Target, an AAA+ ATPase domain-containing protein from bacteria: MTKILKKYTIIPPELYVKRSADNQLQNIIDEMERPGYVLVARQMGKTNLLFNAKRELENDNRLFVYVDLSNTFEKERECYQNIVDLIIEPNENILRESIPEIISLRQLKLSPHQEYLKSLRIILNELQGDLIIILDEIDALRNCNYSDHIFAQIRSTYFARTNFPVLKKITYVLSGVIEPSDLIKDRNKSPFNIGEKIYLDDLLMRSI

Starting nanobody, numbered sequentially along the chain: EVQLVESGGGLVQAGGSLRLSCVASGISSISLQLAWYRQPPGNERDWVATIFVSVTIYADSVKGRFTVSRDNAKNTLYLQMNSLEPEDTATYYCWDNQRDIWGQGTLVTVSS

Predicted starting complex, target first:
Amino acid sequence: MTKILKKYTIIPPELYVKRSADNQLQNIIDEMERPGYVLVARQMGKTNLLFNAKRELENDNRLFVYVDLSNTFEKERECYQNIVDLIIEPNENILRESIPEIISLRQLKLSPHQEYLKSLRIILNELQGDLIIILDEIDALRNCNYSDHIFAQIRSTYFARTNFPVLKKITYVLSGVIEPSDLIKDRNKSPFNIGEKIYLDDLLMRSI
Amino acid sequence: EVQLVESGGGLVQAGGSLRLSCVASGISSISLQLAWYRQPPGNERDWVATIFVSVTIYADSVKGRFTVSRDNAKNTLYLQMNSLEPEDTATYYCWDNQRDIWGQGTLVTVSS
Repeated sequence: MTKILKKYTIIPPELYVKRSADNQLQNIIDEMERPGYVLVARQMGKTNLLFNAKRELENDNRLFVYVDLSNTFEKERECYQNIVDLIIEPNENILRESIPEIISLRQLKLSPHQEYLKSLRIILNELQGDLIIILDEIDALRNCNYSDHIFAQIRSTYFARTNFPVLKKITYVLSGVIEPSDLIKDRNKSPFNIGEKIYLDDLLMRSI
Repeated sequence: EVQLVESGGGLVQAGGSLRLSCVASGISSISLQLAWYRQPPGNERDWVATIFVSVTIYADSVKGRFTVSRDNAKNTLYLQMNSLEPEDTATYYCWDNQRDIWGQGTLVTVSS
């Protein structure tokens, strides 16, 4: 099993063995009420978990966007705009009306967090279904002076639902190889305090 | 360091055509949202066109005459300018919105 697993970077769907983490992640995505997070001390197949979730759960009413944060940006605004760009680029045909509005919004020179939240609201107003944003390699943000702001913004998305109900259509899945206390200094602003930890067992693959 | 360099400007007669290029260096991939601006002599910088992924939008004054495009393999943004008018005379700049950086500009002069 373990040595066969090294043959594949991403296990093919017919060989993938579901773990309790897969069911937990599915429940988080089905509920859309809180972020999920996978924080492990070492690689335990978290990328396989995330990619399997996307290929099995994505449908016409549920859009997944995978964001690899290992290539960090100098400025907070760049990080947010990269997330938005990754939502739009593969989905430009179904988000055609959002694009001109986001272009205009980016010319207003709002604060980075206001621009990001308004960008999400624009996208979600046009999108027919739900949006799941997977932020992978989040431990890379430890080296950014804006990391606390990113995590606070993720948390605030859930509280902003009170004023902007369209934000009920988005949830986050956060993934990395570090403890939450090592990522964010202000625990009152932490998304991990309102999120659900996904417990990851060893990665398996079907024999034969 | 990321730099944008415009080229392709020059003198052209009214009704003519010109193609501007903006090459980005110091990056592995060009930003998804890029724009052309122009500054007519003695005036403020005006928006001309934006491309975001494959979606293009244009100022009313250039719509139908100008075409913005990109070649991501070459990290290059283009502006094809047709049916040029003397009012198109300006220094043309490319802008990377995400990085908030500008090129140095390339002068276009349209004579009657």

All structures and binding changes below are computed predictions for each variant, not measurements.

## Variant 1: L32H+S54N

In this binder, L32H+S54N is predicted to reduce binding. In CDR1, H32 keeps leucine's packing against target D85 and E89 and adds a hydrogen bond to E89. In CDR2, N54 loses serine's hydrogen bond to target E92, and binder F52 loses contact with target R106. These losses may outweigh the gain, and the starting design is retained.

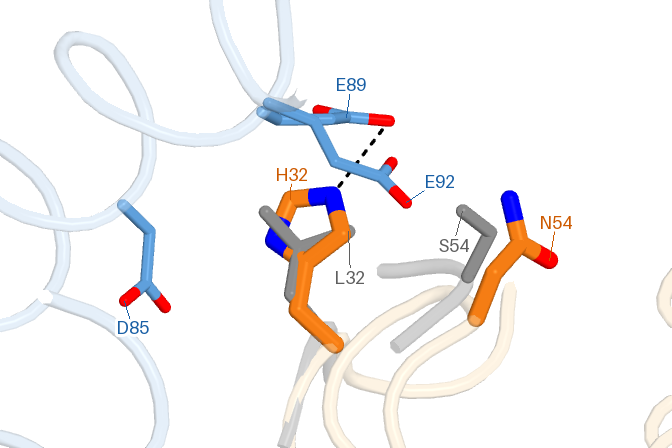
L32H+S54N beside target D85, E89 and E92, with old side chains in gray, new ones in orange and target residues in blue. The close-ups each come from a single predicted structure, whose polar contacts are dashed; the text goes by what most predictions agree on, which may be fewer bonds.

## Variant 2: V53L

Under V53L, the predicted affinity moves upward. The longer CDR2 side chain keeps valine's contacts with target E89 and E92 and also reaches I88, plausibly burying more hydrophobic surface. Binder S54 gains a hydrogen bond to target R96 and binder V55 meets target P100, although binder F52 and Q98 lose some packing. V53L is carried forward.

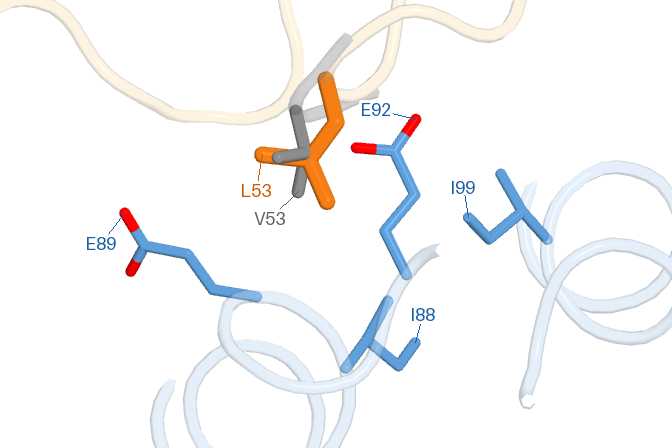
V53L with target I88, E89, E92 and I99.

## Variant 3: L32H+F52I+R99K

Versus the best design so far, L32H+F52I+R99K is expected to be the weaker binder. H32 hydrogen-bonds to target D85, I52 in CDR2 trades target I99 for D85, and K99 in CDR3 only grazes target E78. The binder shifts, and its L53 leaves target I88 and E92. That displacement may explain the decline, but it cannot be assigned to one mutation.

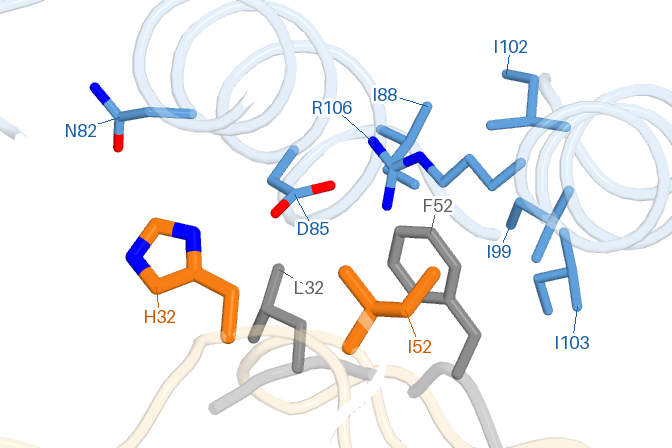
L32H+F52I with nearby target residues, including N82, D85, I88, I99 and I103.

## Variant 4: L53Y+D100E

With L53Y+D100E, modelled binding comes out far weaker than for the best design so far. Beforehand, L53 rests against target I88, E89 and E92, and D100 in CDR3 forms a salt bridge with target K75. The variant cannot be placed reliably, so its contacts are unknown. Tyrosine may be too bulky for the space leucine occupies.

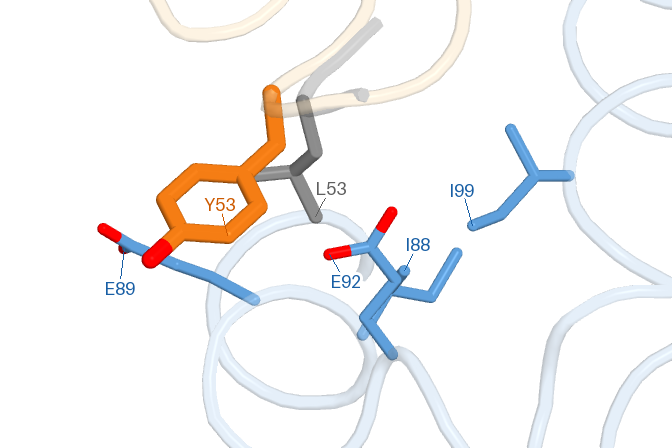
L53Y with target I88, E89, E92 and I99.

## Variant 5: L32E+S54L+V55I

Much weaker binding is computed for L32E+S54L+V55I, and the docking is uncertain. E32 would bring a negative charge next to the acidic target residues D85 and E89, while L54 lacks the hydroxyl that bonds to target E92 and R96. Either could be costly, as could the extra bulk of I55 near target R96, I99 and P100.

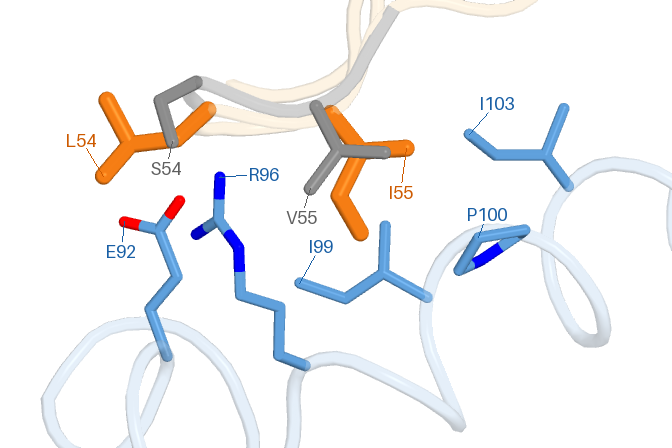
S54L+V55I laid onto the earlier design's pose, with target E92, R96, I99, P100 and I103.

## Variant 6: N97E

The modelled interface after N97E is plausibly less stable. This CDR3 residue gives up a hydrogen bond to target Q81 and forms a salt bridge with target K109. Surface charge pairs often contribute little because water competes for them, so the new pair may not repay the lost bond. The V53L design remains the best so far.

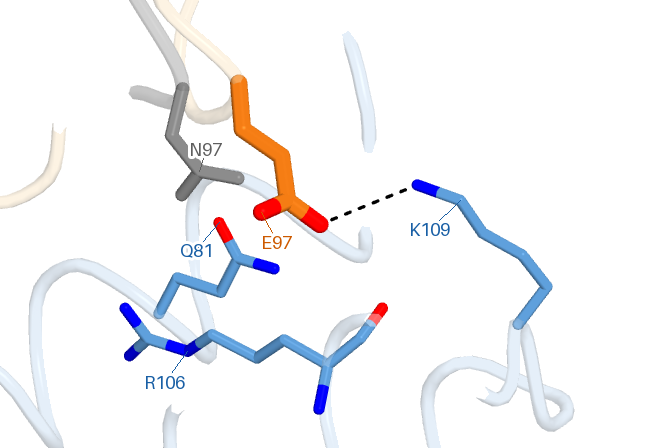
N97E with target Q81, R106 and K109.

## Variant 7: L53G+N97Q+Q98L

In this binder, L53G+N97Q+Q98L does not appreciably alter predicted binding. G53 loses leucine's packing, while Q97 preserves the hydrogen bond to target Q81. In CDR3, L98 settles against target F73, E78, Q81 and N82, which glutamine only brushes. The gain in one loop may offset the loss in the other, and the mutations are not kept.

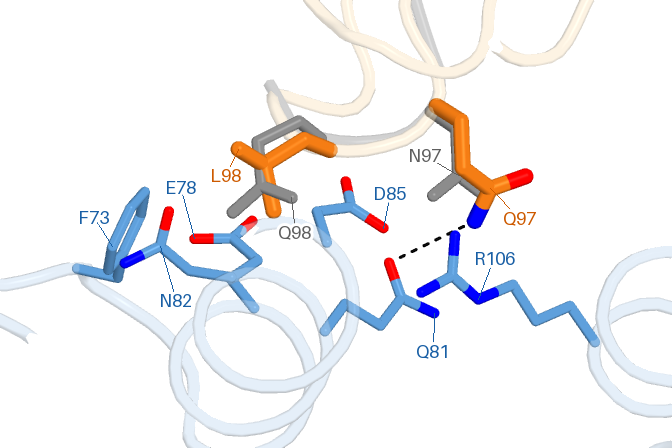
N97Q+Q98L with target F73, E78, Q81, N82, D85 and R106.

## Variant 8: L53G+Q98L

Under L53G+Q98L, the computed affinity stays about level with the best design so far, which is retained. G53 again gives up target I88 and E89, and L98 again covers the patch around target F73. The similar outcome with and without N97Q suggests that either amide serves at binder position 97.

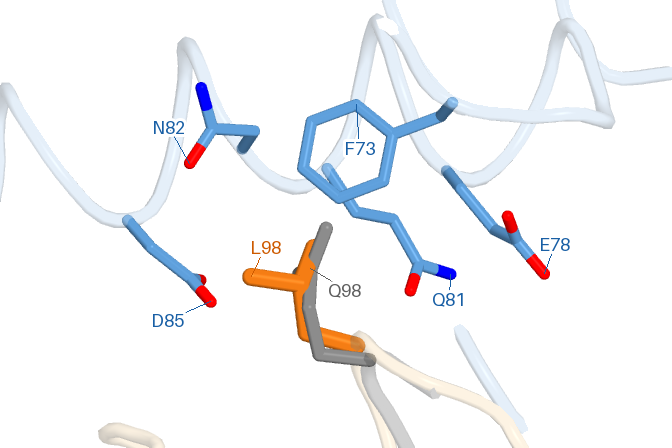
Q98L with target F73, E78, Q81, N82 and D85.

## Variant 9: F52N+S54A

Versus the best design so far, F52N+S54A is predicted to be a much weaker binder. No dependable complex emerges, so only the old contacts can guide interpretation. A small polar amide replaces the ring lying on target I88, I99 and I103, and alanine removes the hydroxyl that engages target E92 and R96. Both changes could loosen CDR2.

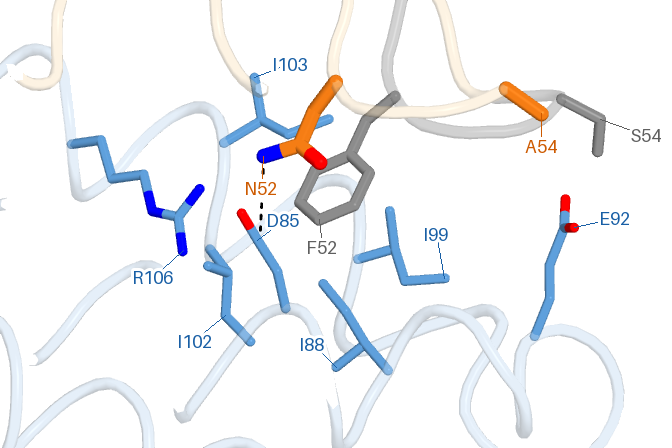
F52N+S54A with nearby target residues, including I88, E92, I99 and I103.

## Variant 10: F52T+S54G+I57L

With F52T+S54G+I57L, predicted binding comes out far weaker than for the best design so far, and the binder's position is unresolved. Threonine probably covers the target isoleucines poorly, and glycine cannot make serine's side-chain hydrogen bonds. Any effect of I57L, at a CDR2 position touching target I103, cannot be separated from these.

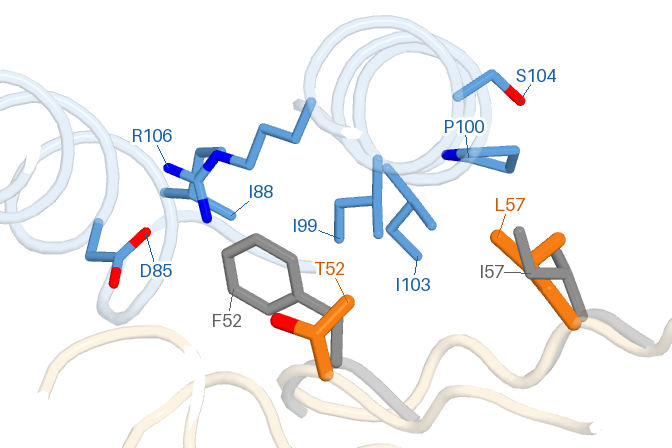
F52T+I57L laid onto the earlier design's pose, with target residues including I88, I99, P100 and I103.

## Variant 11: F52Y+N97E+Q98L

Tighter binding is computed for F52Y+N97E+Q98L. Y52 keeps the ring's contacts with target I88, I99 and I103 and adds a hydrogen bond to D85, which suits a hydrophobic patch with an acidic rim. L98 turns glancing contacts into packing against target F73, E78, Q81 and N82.

E97 here retains the bond to target Q81 and lies against target R106. N97E alone loses that bond and is unfavorable, so its behavior appears to depend on the accompanying mutations. The individual contributions are not isolated, and all three are carried forward with V53L.

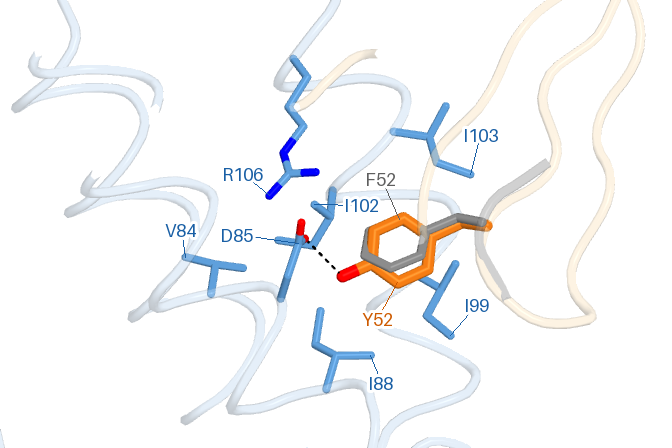
F52Y with nearby target residues, including D85, I88, I99 and I103.

## Variant 12: T50I+S54A

The modelled interface after T50I+S54A is plausibly much less stable. I50 in CDR2 keeps threonine's contact with target I103 and adds Q107. A54 retains the backbone hydrogen bond to target E92 but loses the side-chain bonds to E92 and R96, and binder V55 leaves target P100. The missing hydroxyl is a likely cause, although T50I may also contribute.

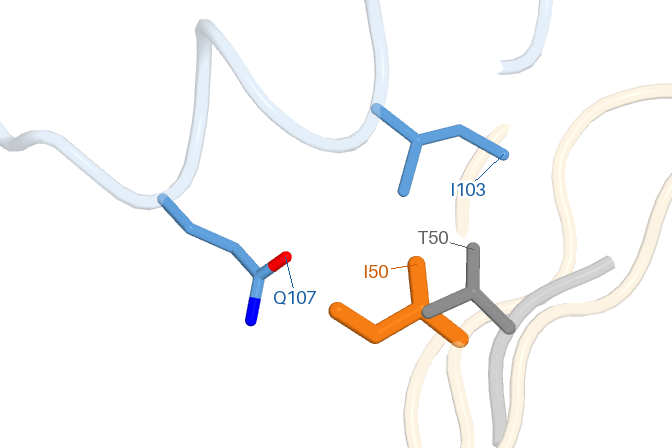
T50I with target I103 and Q107.

## Variant 13: Y52F+L53G

In this binder, Y52F+L53G reduces predicted binding. F52 still lies on the target isoleucines but loses the hydrogen bond to target D85. G53 leaves target I88 and E89 and scarcely reaches E92. The result is consistent with useful roles for the tyrosine hydroxyl and the leucine side chain, without separating them.

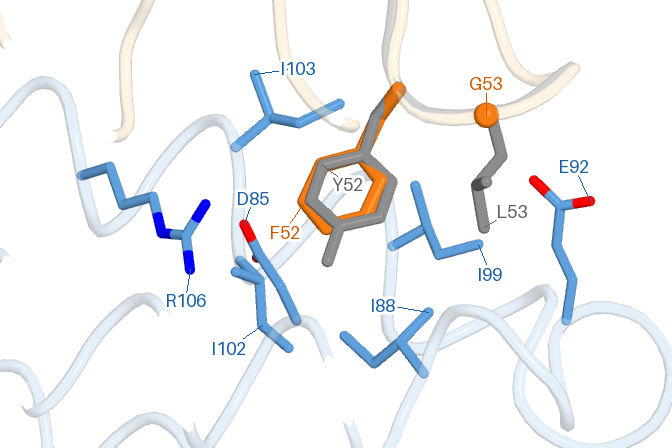
Y52F+L53G with nearby target residues, including D85, I88, E92 and I99.

## Variant 14: L34M

Under L34M, the expected affinity is essentially unchanged. Neither leucine nor methionine at this CDR1 position makes a persistent contact with the target, which probably explains why the conservative exchange is tolerated. It is not kept.

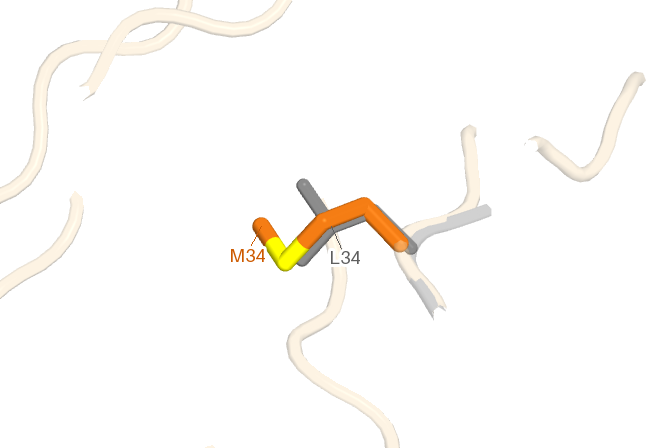
L34M, with no target residue close enough to be drawn.

## Variant 15: Y52P+S54R+E97Y

Versus the best design so far, Y52P+S54R+E97Y is predicted to bind far more weakly, with no well-defined binding mode. Proline removes the aromatic ring and may distort CDR2, while arginine puts a long, positive side chain near target R96. Y97 may also disturb the contacts that glutamate makes with target Q81 and R106.

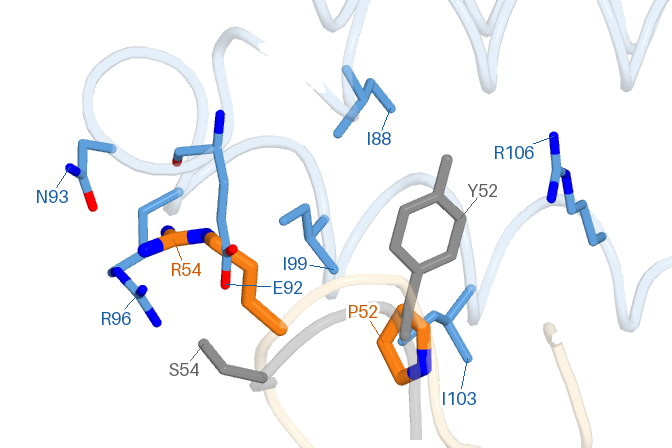
Y52P+S54R laid onto the earlier design's pose, with target residues including I88, E92, R96 and I103.

## Variant 16: Y52W+S54F+L98Y

With Y52W+S54F+L98Y, computed binding comes out far weaker than for the best design so far. The complex is too uncertain to assign new contacts. All three side chains grow, which may crowd the target isoleucines and the patch around target F73, and F54 cannot reproduce serine's side-chain bonds to target E92 and R96.

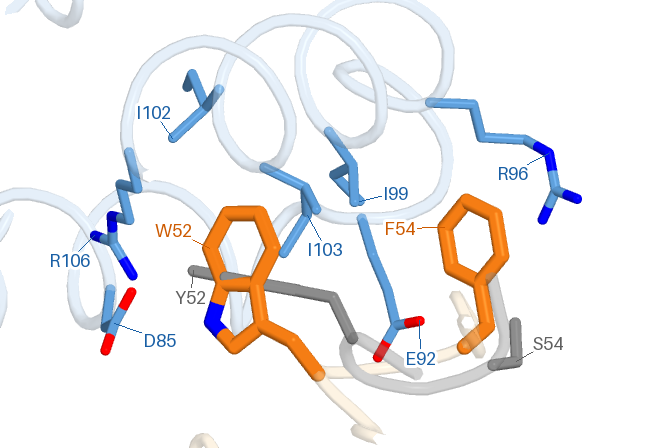
Y52W+S54F with nearby target residues, including D85, E92, R96 and I99.

## Variant 17: I57A+D100N

Tighter binding is computed for I57A+D100N. Despite its smaller size, A57 still touches target I103. N100 replaces the salt bridge to target K75 with a hydrogen bond to target E78, and a neutral amide may sit more comfortably than aspartate beside that acid. Neither mutation is tested alone, and both are kept.

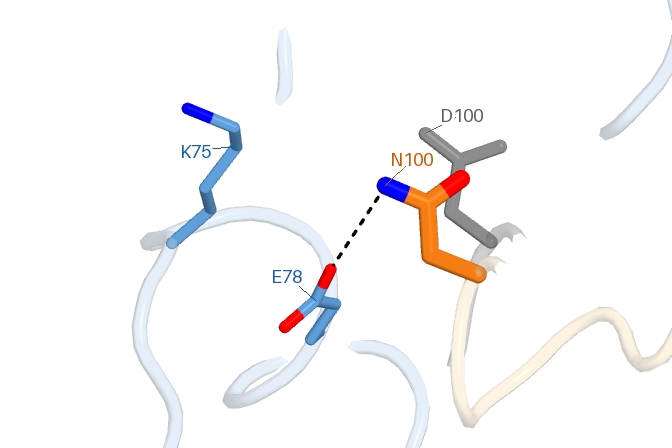
D100N with target K75 and E78.

## Final design and target preferences

The best design overall is variant 17, which carries F52Y+V53L+I57A+N97E+Q98L+D100N. It is predicted to bind far better than the starting nanobody, through a confidently modelled interface.

Final sequence: EVQLVESGGGLVQAGGSLRLSCVASGISSISLQLAWYRQPPGNERDWVATIYLSVTAYADSVKGRFTVSRDNAKNTLYLQMNSLEPEDTATYYCWDELRNIWGQGTLVTVSS

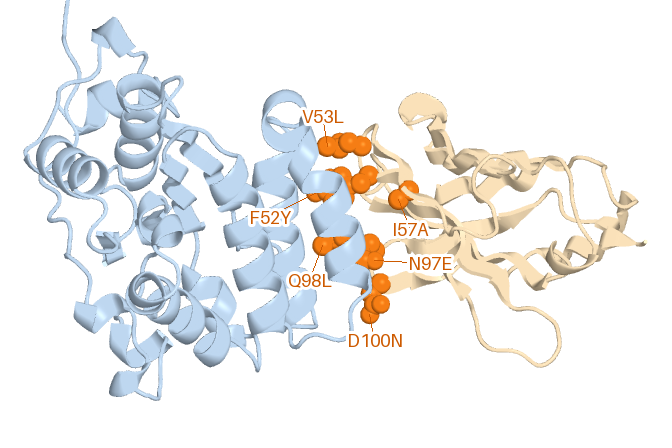
The whole final complex, with the target in pale blue, the binder in pale orange and side chains that differ from the start as orange spheres.

The predictions favor a CDR2 that covers the hydrophobic helical surface formed by target I88, I99 and I103 and hydrogen-bonds to its charged rim. Tyrosine at binder position 52 does both, reaching target D85. Leucine at binder position 53 extends to target I88 and is the only improvement isolated as a single mutation. Serine at binder position 54 engages target E92 and R96, while the small binder residues T50, V55 and A57 complete the packing.

In CDR3, the favored combination is leucine at position 98 against the target F73 patch, a hydrogen-bonding partner for target Q81 at position 97, and asparagine at position 100 beside target E78. In CDR1, L32 rests on target D85 and E89, and binder Q33 bonds to target R106.

The predictions argue most consistently against replacing binder S54, since every variant that does so fares worse, though always with other mutations present. With the same caveat, they disfavor non-aromatic residues or tryptophan at binder position 52, tyrosine at 53, and histidine or glutamate at 32. A new salt bridge or hydrogen bond does not ensure better predicted binding when existing contacts are lost along the way.